Interviewer: What is the target?

Designer: An anti-sigma factor antagonist from Nostocales, or possibly one domain of it.

Interviewer: The target sequence is MTINTKTVAGVNIIEIADNNVDSRTVPDIQQEIFPLIESSNQLIIDLSQVSYMSSAGLRMLLSSYRKVTAKDGKIVVVGLSEQIKDTMSITGFLDFFECSENATTGLALFLEN

The starting 69-residue minibinder is MREKVEEFVDKVREVLRPDDKEALELYIKYLRKKIKEMEKNSEVEFSAGLTKEEVKIALEIFEKILERI

Computed backbone of the complex, before any changes:
């Protein structure tokens, strides 16, 4: 299995179950994530189980962002390891994505008027 | 110096394949917004460690790449 999902207060929380998000794993992960975006425009991507993410993984996150925002939705990324933060930082993407520590804190970002 | 900006651009291009015009446009829009934030508040930083002027140089490079797609 490549993801675990649940819905809380209208937010789809997608936990990536693979330790590696790279060119080998992204096709399967993407195939499971993208249909869920069609059913909801409020999304948390939980990377807490991911230890490594390549440029292909970042590209997948960017594609997810584009799909969600095209529907006027919101996407939050949570559970970033230091390695992934470093990878995102050197490309400026750490500031690009809205990030939070975990799914609980991420959900709070959706609870405003 | 200039090498720092070029390294940054190369790393970003690994993520933004040059044939994906929409992704590049999105990143350009993001950089423009970031520059405006840095102009409004000198405490605002860019995570890649570039100064405001270095980000402006990078933006010009990405804009030229976009023109050629």
């Amino acid at each position: 299995m490549t993801i675990n999902t649940k819905t809380v207060a209208g937010v789809n929380i997608i936990e990536i179950a693979d330790n590696n998000v790279d060119s080998r794993t992204v096709p399967d992960i993407q195939q499971e994530i993208f249909p869920l975006i069609e059913s909801s425009n409020q999304l948390i991507i939980d990377l807490s189980q991911v230890s490594y993410m390549s440029s292909a993984g970042l590209r997948m996150l960017l594609s997810s962002y584009r799909k969600v925002t095209a529907k006027d939705g919101k996407i939050v990324v949570v559970g970033l390891s230091e390695q992934i933060k470093d990878t995102m930082s050197i490309t400026g993407f750490l500031d690009f994505f809205e990030c939070s520590e975990n799914a609980t804190t991420g959900l709070a970002l959706f609870l405003e008027n | 110096m200039r090498e720092k900006v070029e390294e940054f651009v190369d790393k970003v291009r690994e993520v933004l394949r040059p044939d994906d015009k929409e992704a590049l446009e999105l990143y350009i829009k993001y950089l423009r917004k970031k520059i405006k934030e840095m102009e409004k508040n000198s405490e605002v930083e860019f995570s890649a460690g570039l100064t405001k002027e270095e980000v402006k140089i990078a933006l010009e490079i990405f804009e030229k790449i976009l023109e050629r797609i």

Where do they meet?

Designer: The binder's first two helices and a loop cover a largely helical target site, spanning S55 to T69 and M88 to F97. Hydrophobic target residues such as L58, F93 and F96 are flanked by charged R59, R66 and D95. Every structure and binding outcome here is computed, with nothing measured.

Interviewer: What does F8V/I69A do to the binder?

Designer: Predicted binding is essentially unchanged. In the first helix, F8 rests on target T91, whereas valine only grazes target I90. Position 69 makes no lasting contact either way. The ring seems dispensable here, and the start remains the best design so far.

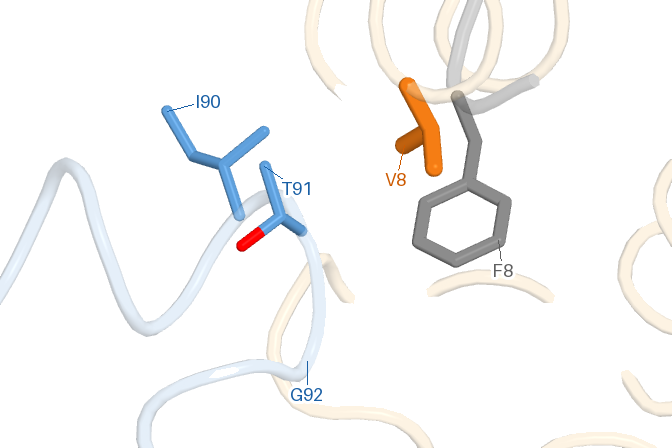
F8V near target I90, T91 and G92, with the old side chain gray, the new one orange and target residues blue. The close-ups each come from a single predicted structure, whose polar contacts are dashed; the description keeps to bonds found in a majority of the models.

Interviewer: And F8K/L26M?

Designer: This pair reduces predicted binding. Lysine also gives up target T91. In the second helix, methionine keeps leucine's contacts with target Y65, R66 and F96 and adds L62, but the binder's loop loses some of its hold on target S89 and I90. Either change could be responsible.

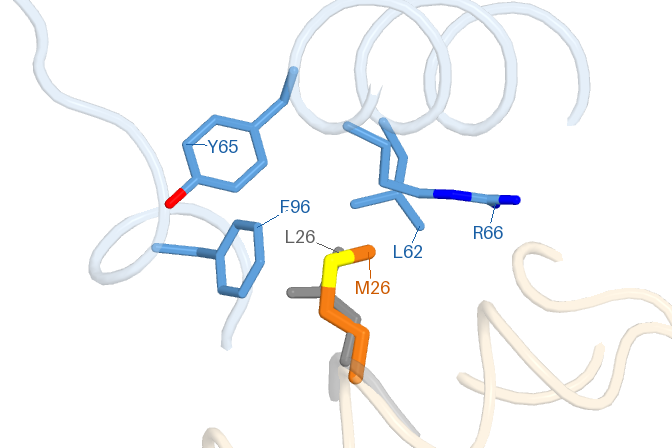
L26M with target L62, Y65, R66 and F96.

Interviewer: How about L16M/Y27Q?

Designer: Predicted binding is sharply reduced, with no reliable placement of the binder. L16 only brushed the target, while Y27, in the second helix, hydrogen-bonded to target T91's backbone and lay against F93. Losing that ring is the likelier cause, though it isn't isolated.

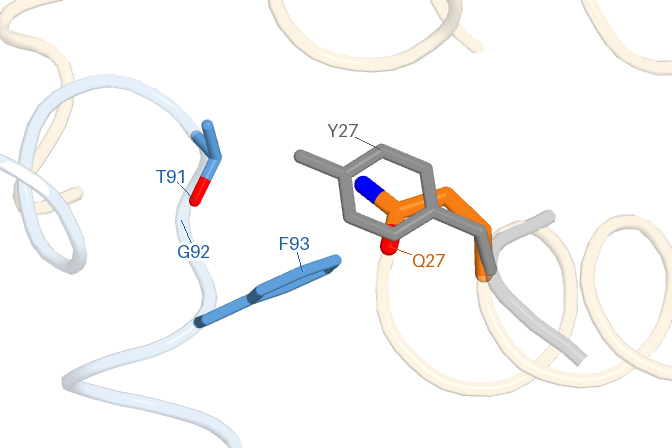
Y27Q with target T91, G92 and F93.

Interviewer: What happens with F8T/V15W?

Designer: It reduces predicted binding. Threonine lets go of target T91. First-helix V15 sat against target S55, L58 and F93; tryptophan reaches further, to M53, T87 and M88. However, binder E14 and D20 lose their links to target R59 and R66, suggesting that the bulk displaces the binder.

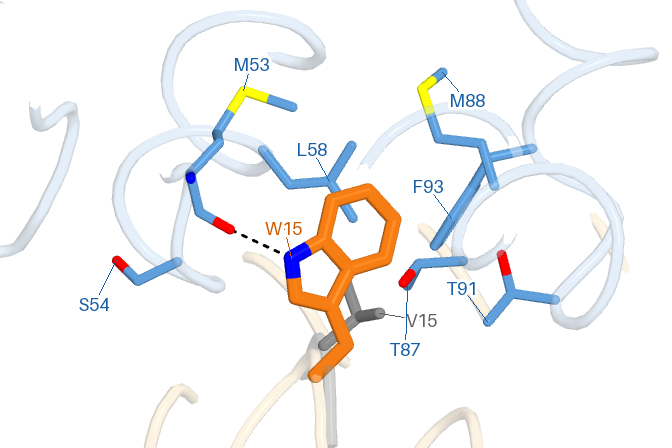
V15W, with the old binder overlaid on the new pose, among target M53, S54, L58, T87, M88, T91 and F93.

Interviewer: And L16I/E53D?

Designer: Predicted binding stays about level. Isoleucine, late in the first helix, settles against target L62 and F93, which leucine only skimmed, without evident benefit. Binder position 53, in the third helix, stays off the interface.

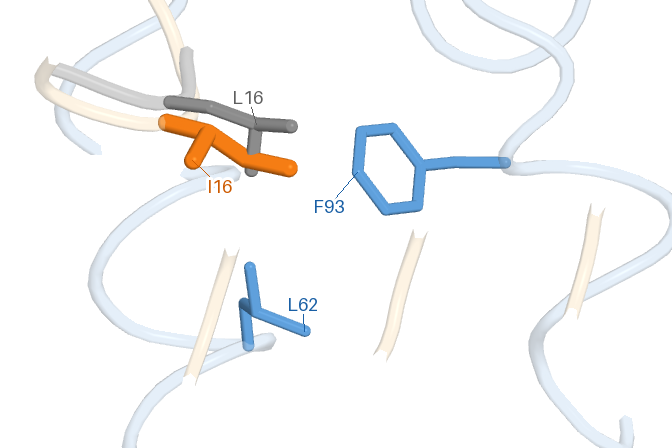
L16I beside target L62 and F93.

Interviewer: What about V15I/L26W?

Designer: Predicted binding is reduced. Isoleucine adds packing on target R59 and T91, and tryptophan adds L62. Yet binder D20 and E22 lose their salt bridges to target R66, and binder Y30 its hydrogen bond to target G92. The extra packing may cost too much polar contact.

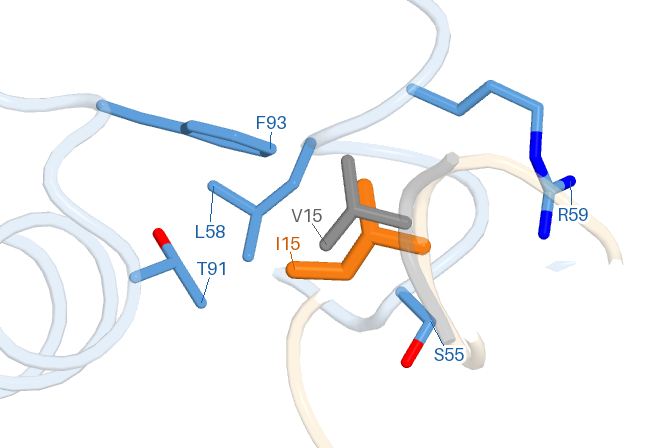
V15I with target S55, L58, R59, T91 and F93.

Interviewer: How does R17Q/S47K fare?

Designer: It lowers predicted binding. Both positions lie in loops. Glutamine removes a positive charge beside target R59, which should help. But lysine replaces serine's hydrogen bonds to target S89 and D95 with a salt bridge to D95, probably a poor trade.

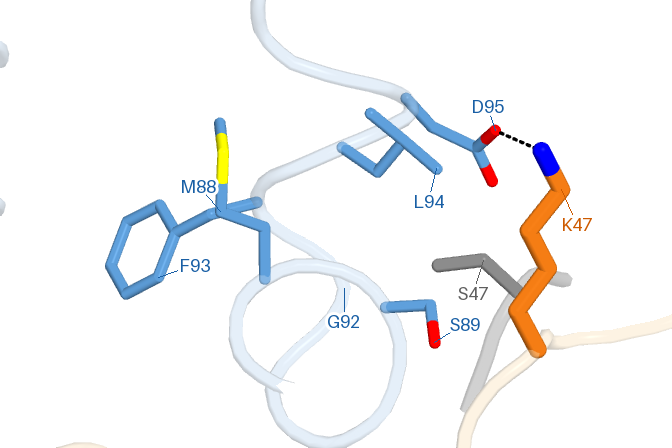
S47K with target M88, S89 and G92 through D95.

Interviewer: And E14D/K34A?

Designer: Predicted binding is reduced. First-helix position 14 bonds to target R59 through its backbone, which aspartate preserves. Alanine removes the second helix's salt bridge to target D95, the more obvious loss.

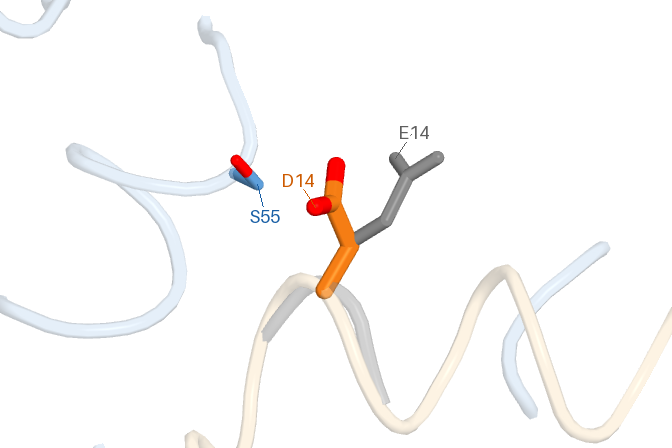
E14D beside target S55.

Interviewer: What comes of F8I/A23V?

Designer: A large reduction in predicted binding. Isoleucine just skims target I90, much as valine did without harm. That points toward second-helix position 23, where alanine lightly touched target L62 and R66. Valine presses on L62 and may act as a wedge, since binder E14 also loses its bond to target R59.

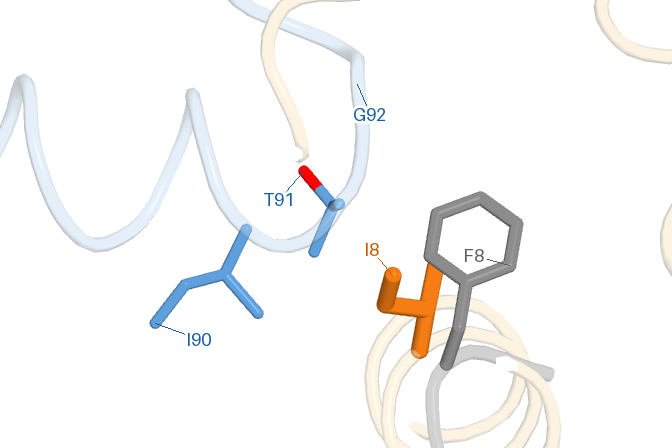
F8I with target I90, T91 and G92.

Interviewer: And E14A/V15I?

Designer: Together they reduce predicted binding. Alanine keeps the backbone bond to target R59, but isoleucine loses both its own bond to R59 and the contact with target S55, while gaining T91. Valine may simply fit better, although it has never been replaced alone.

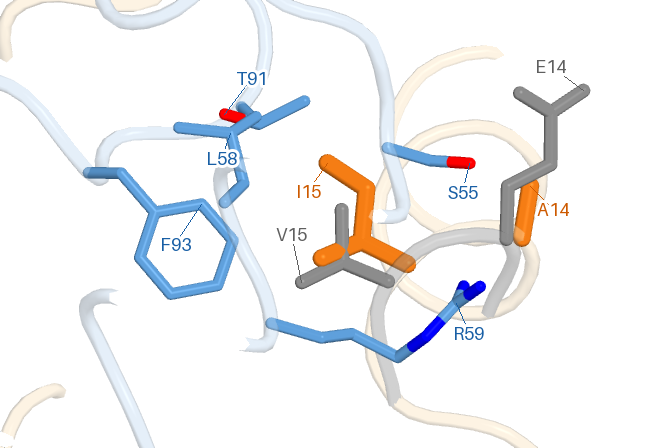
V15I and E14A with target S55, L58, R59, T91 and F93.

Interviewer: What about E14K/Y27M?

Designer: Predicted binding falls steeply, and no dependable pose emerges. Lysine would bring positive charge near target R59, and methionine cannot supply tyrosine's hydrogen bond to target T91. Both replacements of Y27 accompany this collapse, which suggests it is an anchor.

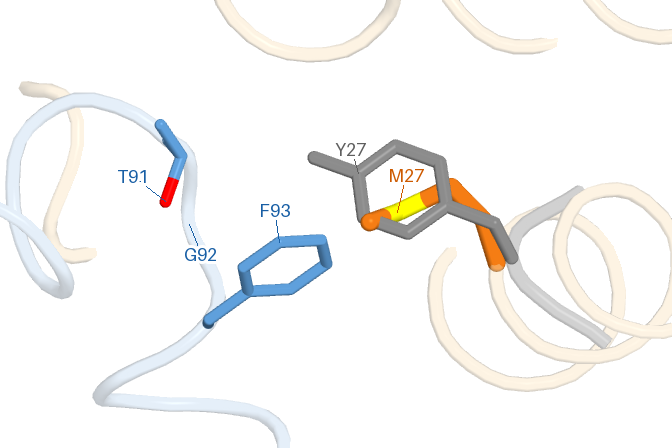
Y27M with target T91, G92 and F93.

Interviewer: And V12Y/L26A?

Designer: Predicted binding is greatly reduced, again without a trustworthy pose. Tyrosine may crowd target T91, where first-helix V12 rested, while alanine probably leaves a gap against target Y65, R66 and F96.

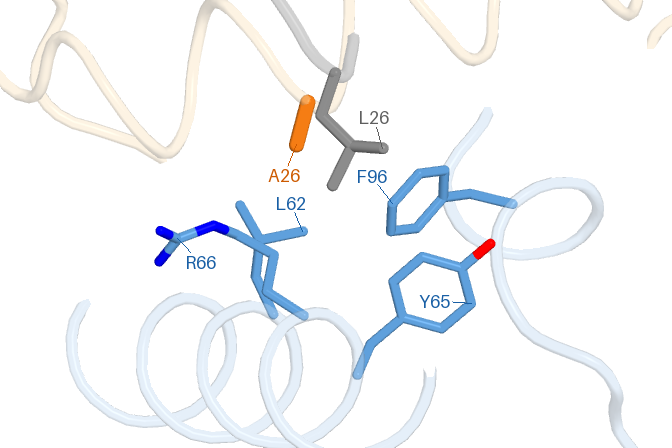
L26A with target L62, Y65, R66 and F96.

Interviewer: How does E14M/R17H turn out?

Designer: With reduced predicted binding, which the contacts don't explain. Methionine keeps the backbone bond to target R59, and histidine still leans on that arginine without the clash of like charges.

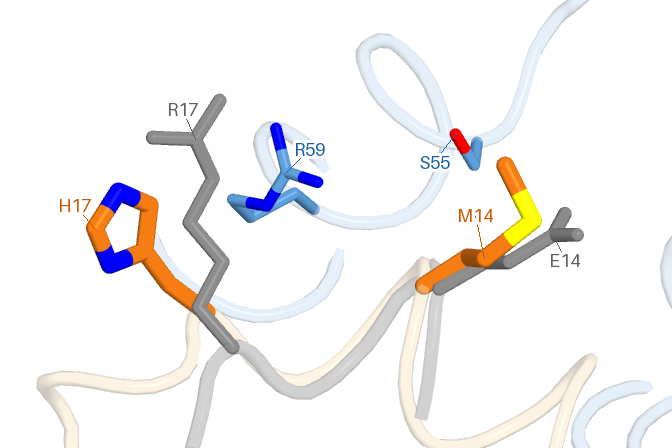
E14M and R17H with target S55 and R59.

Interviewer: And L26W/Y30N?

Designer: Predicted binding is improved, making this the best design so far. Tryptophan leaves target Y65 and spreads across L62, R66, F93, F96 and F97. One turn along the helix, asparagine gives up tyrosine's contacts with target G92 and D95 but keeps F96. Binder Y27 and F46 now reach F96 too, though binder D20 loses its salt bridge. Tryptophan fared poorly alongside V15I with Y30 present, so the smaller neighbor may give it room, but neither change is isolated.

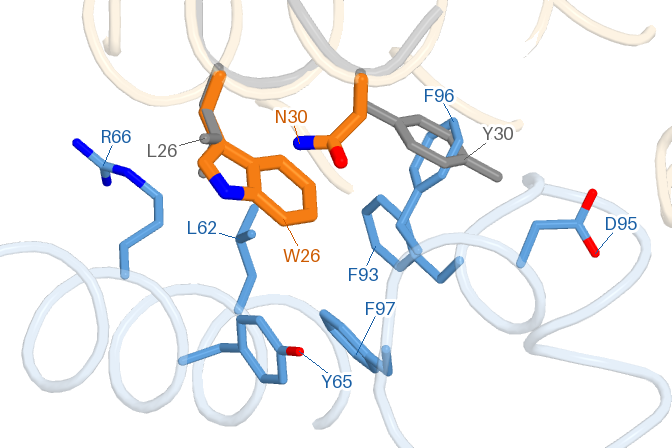
L26W and Y30N with target L62, Y65, R66, F93, D95, F96 and F97.

Interviewer: Starting from that design, what does R17D/W26Q do?

Designer: It reduces predicted binding heavily, so both changes are dropped. Aspartate could complement target R59 but hardly reaches it. Glutamine touches only target Y65 and R66, abandoning the phenylalanines, and binder E14 and E22 lose their bonds to the target's arginines. Lost hydrophobic burial is the likely explanation.

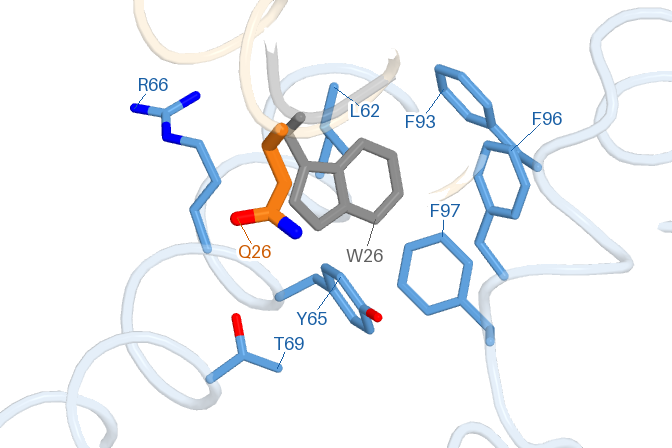
W26Q with target L62, Y65, R66, T69, F93, F96 and F97.

Interviewer: And L16I/R17G on the same design?

Designer: Predicted binding improves, and both changes are kept. Isoleucine lightly touches target R59 and L62, where leucine grazed L62 and F93. Glycine removes the positive charge beside R59, and binder A23 now settles against target R66. L16I was neutral in its earlier pairing, which hints at glycine. Other replacements of R17 came in poorer designs, though, so glycine's flexibility or the particular pairing may matter beyond charge.

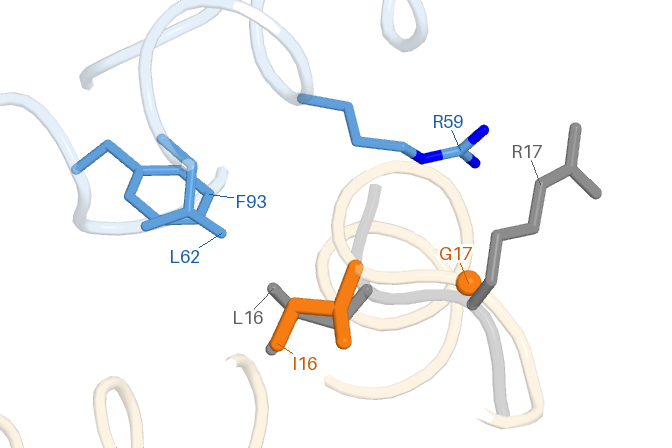
L16I and R17G with target R59, L62 and F93.

Interviewer: Which design is best overall?

Designer: That one, carrying L16I/R17G/L26W/Y30N. Its modelled interface is confident, and predicted binding is greatly improved over the start.

Its sequence is MREKVEEFVDKVREVIGPDDKEALEWYIKNLRKKIKEMEKNSEVEFSAGLTKEEVKIALEIFEKILERI

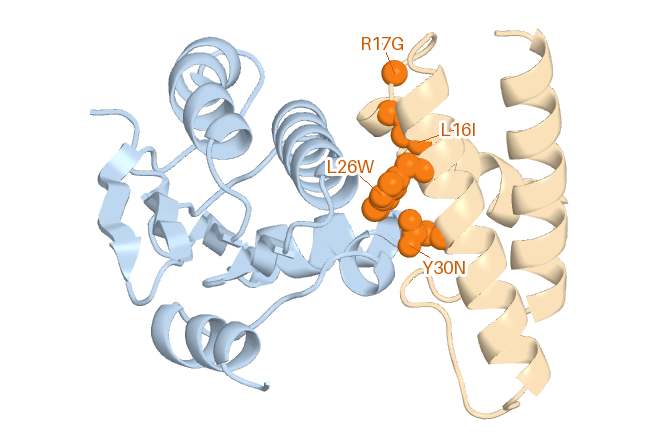
The final complex, with the target pale blue, the binder pale orange and side chains that differ from the start as orange spheres.

Interviewer: So what does this target want from a binder?

Designer: The predictions favor aromatic cover for target F93, F96 and F97: tryptophan at binder position 26, paired with the smaller N30, and Y27 bonding to target T91's backbone. They favor compact side chains at binder 12, 15 and 23, and I16 with G17 near target R59. Around the rim, the best design keeps E14 and E22 by the target's arginines, K34 paired with target D95, and the F46 to A48 loop against target S89, I90 and D95.

They disfavor a tiny or polar residue at binder 26, replacing Y27, added bulk at the compact positions, and giving up the polar contacts of S47 or K34. Since the changes came in pairs, each single-position preference remains an inference.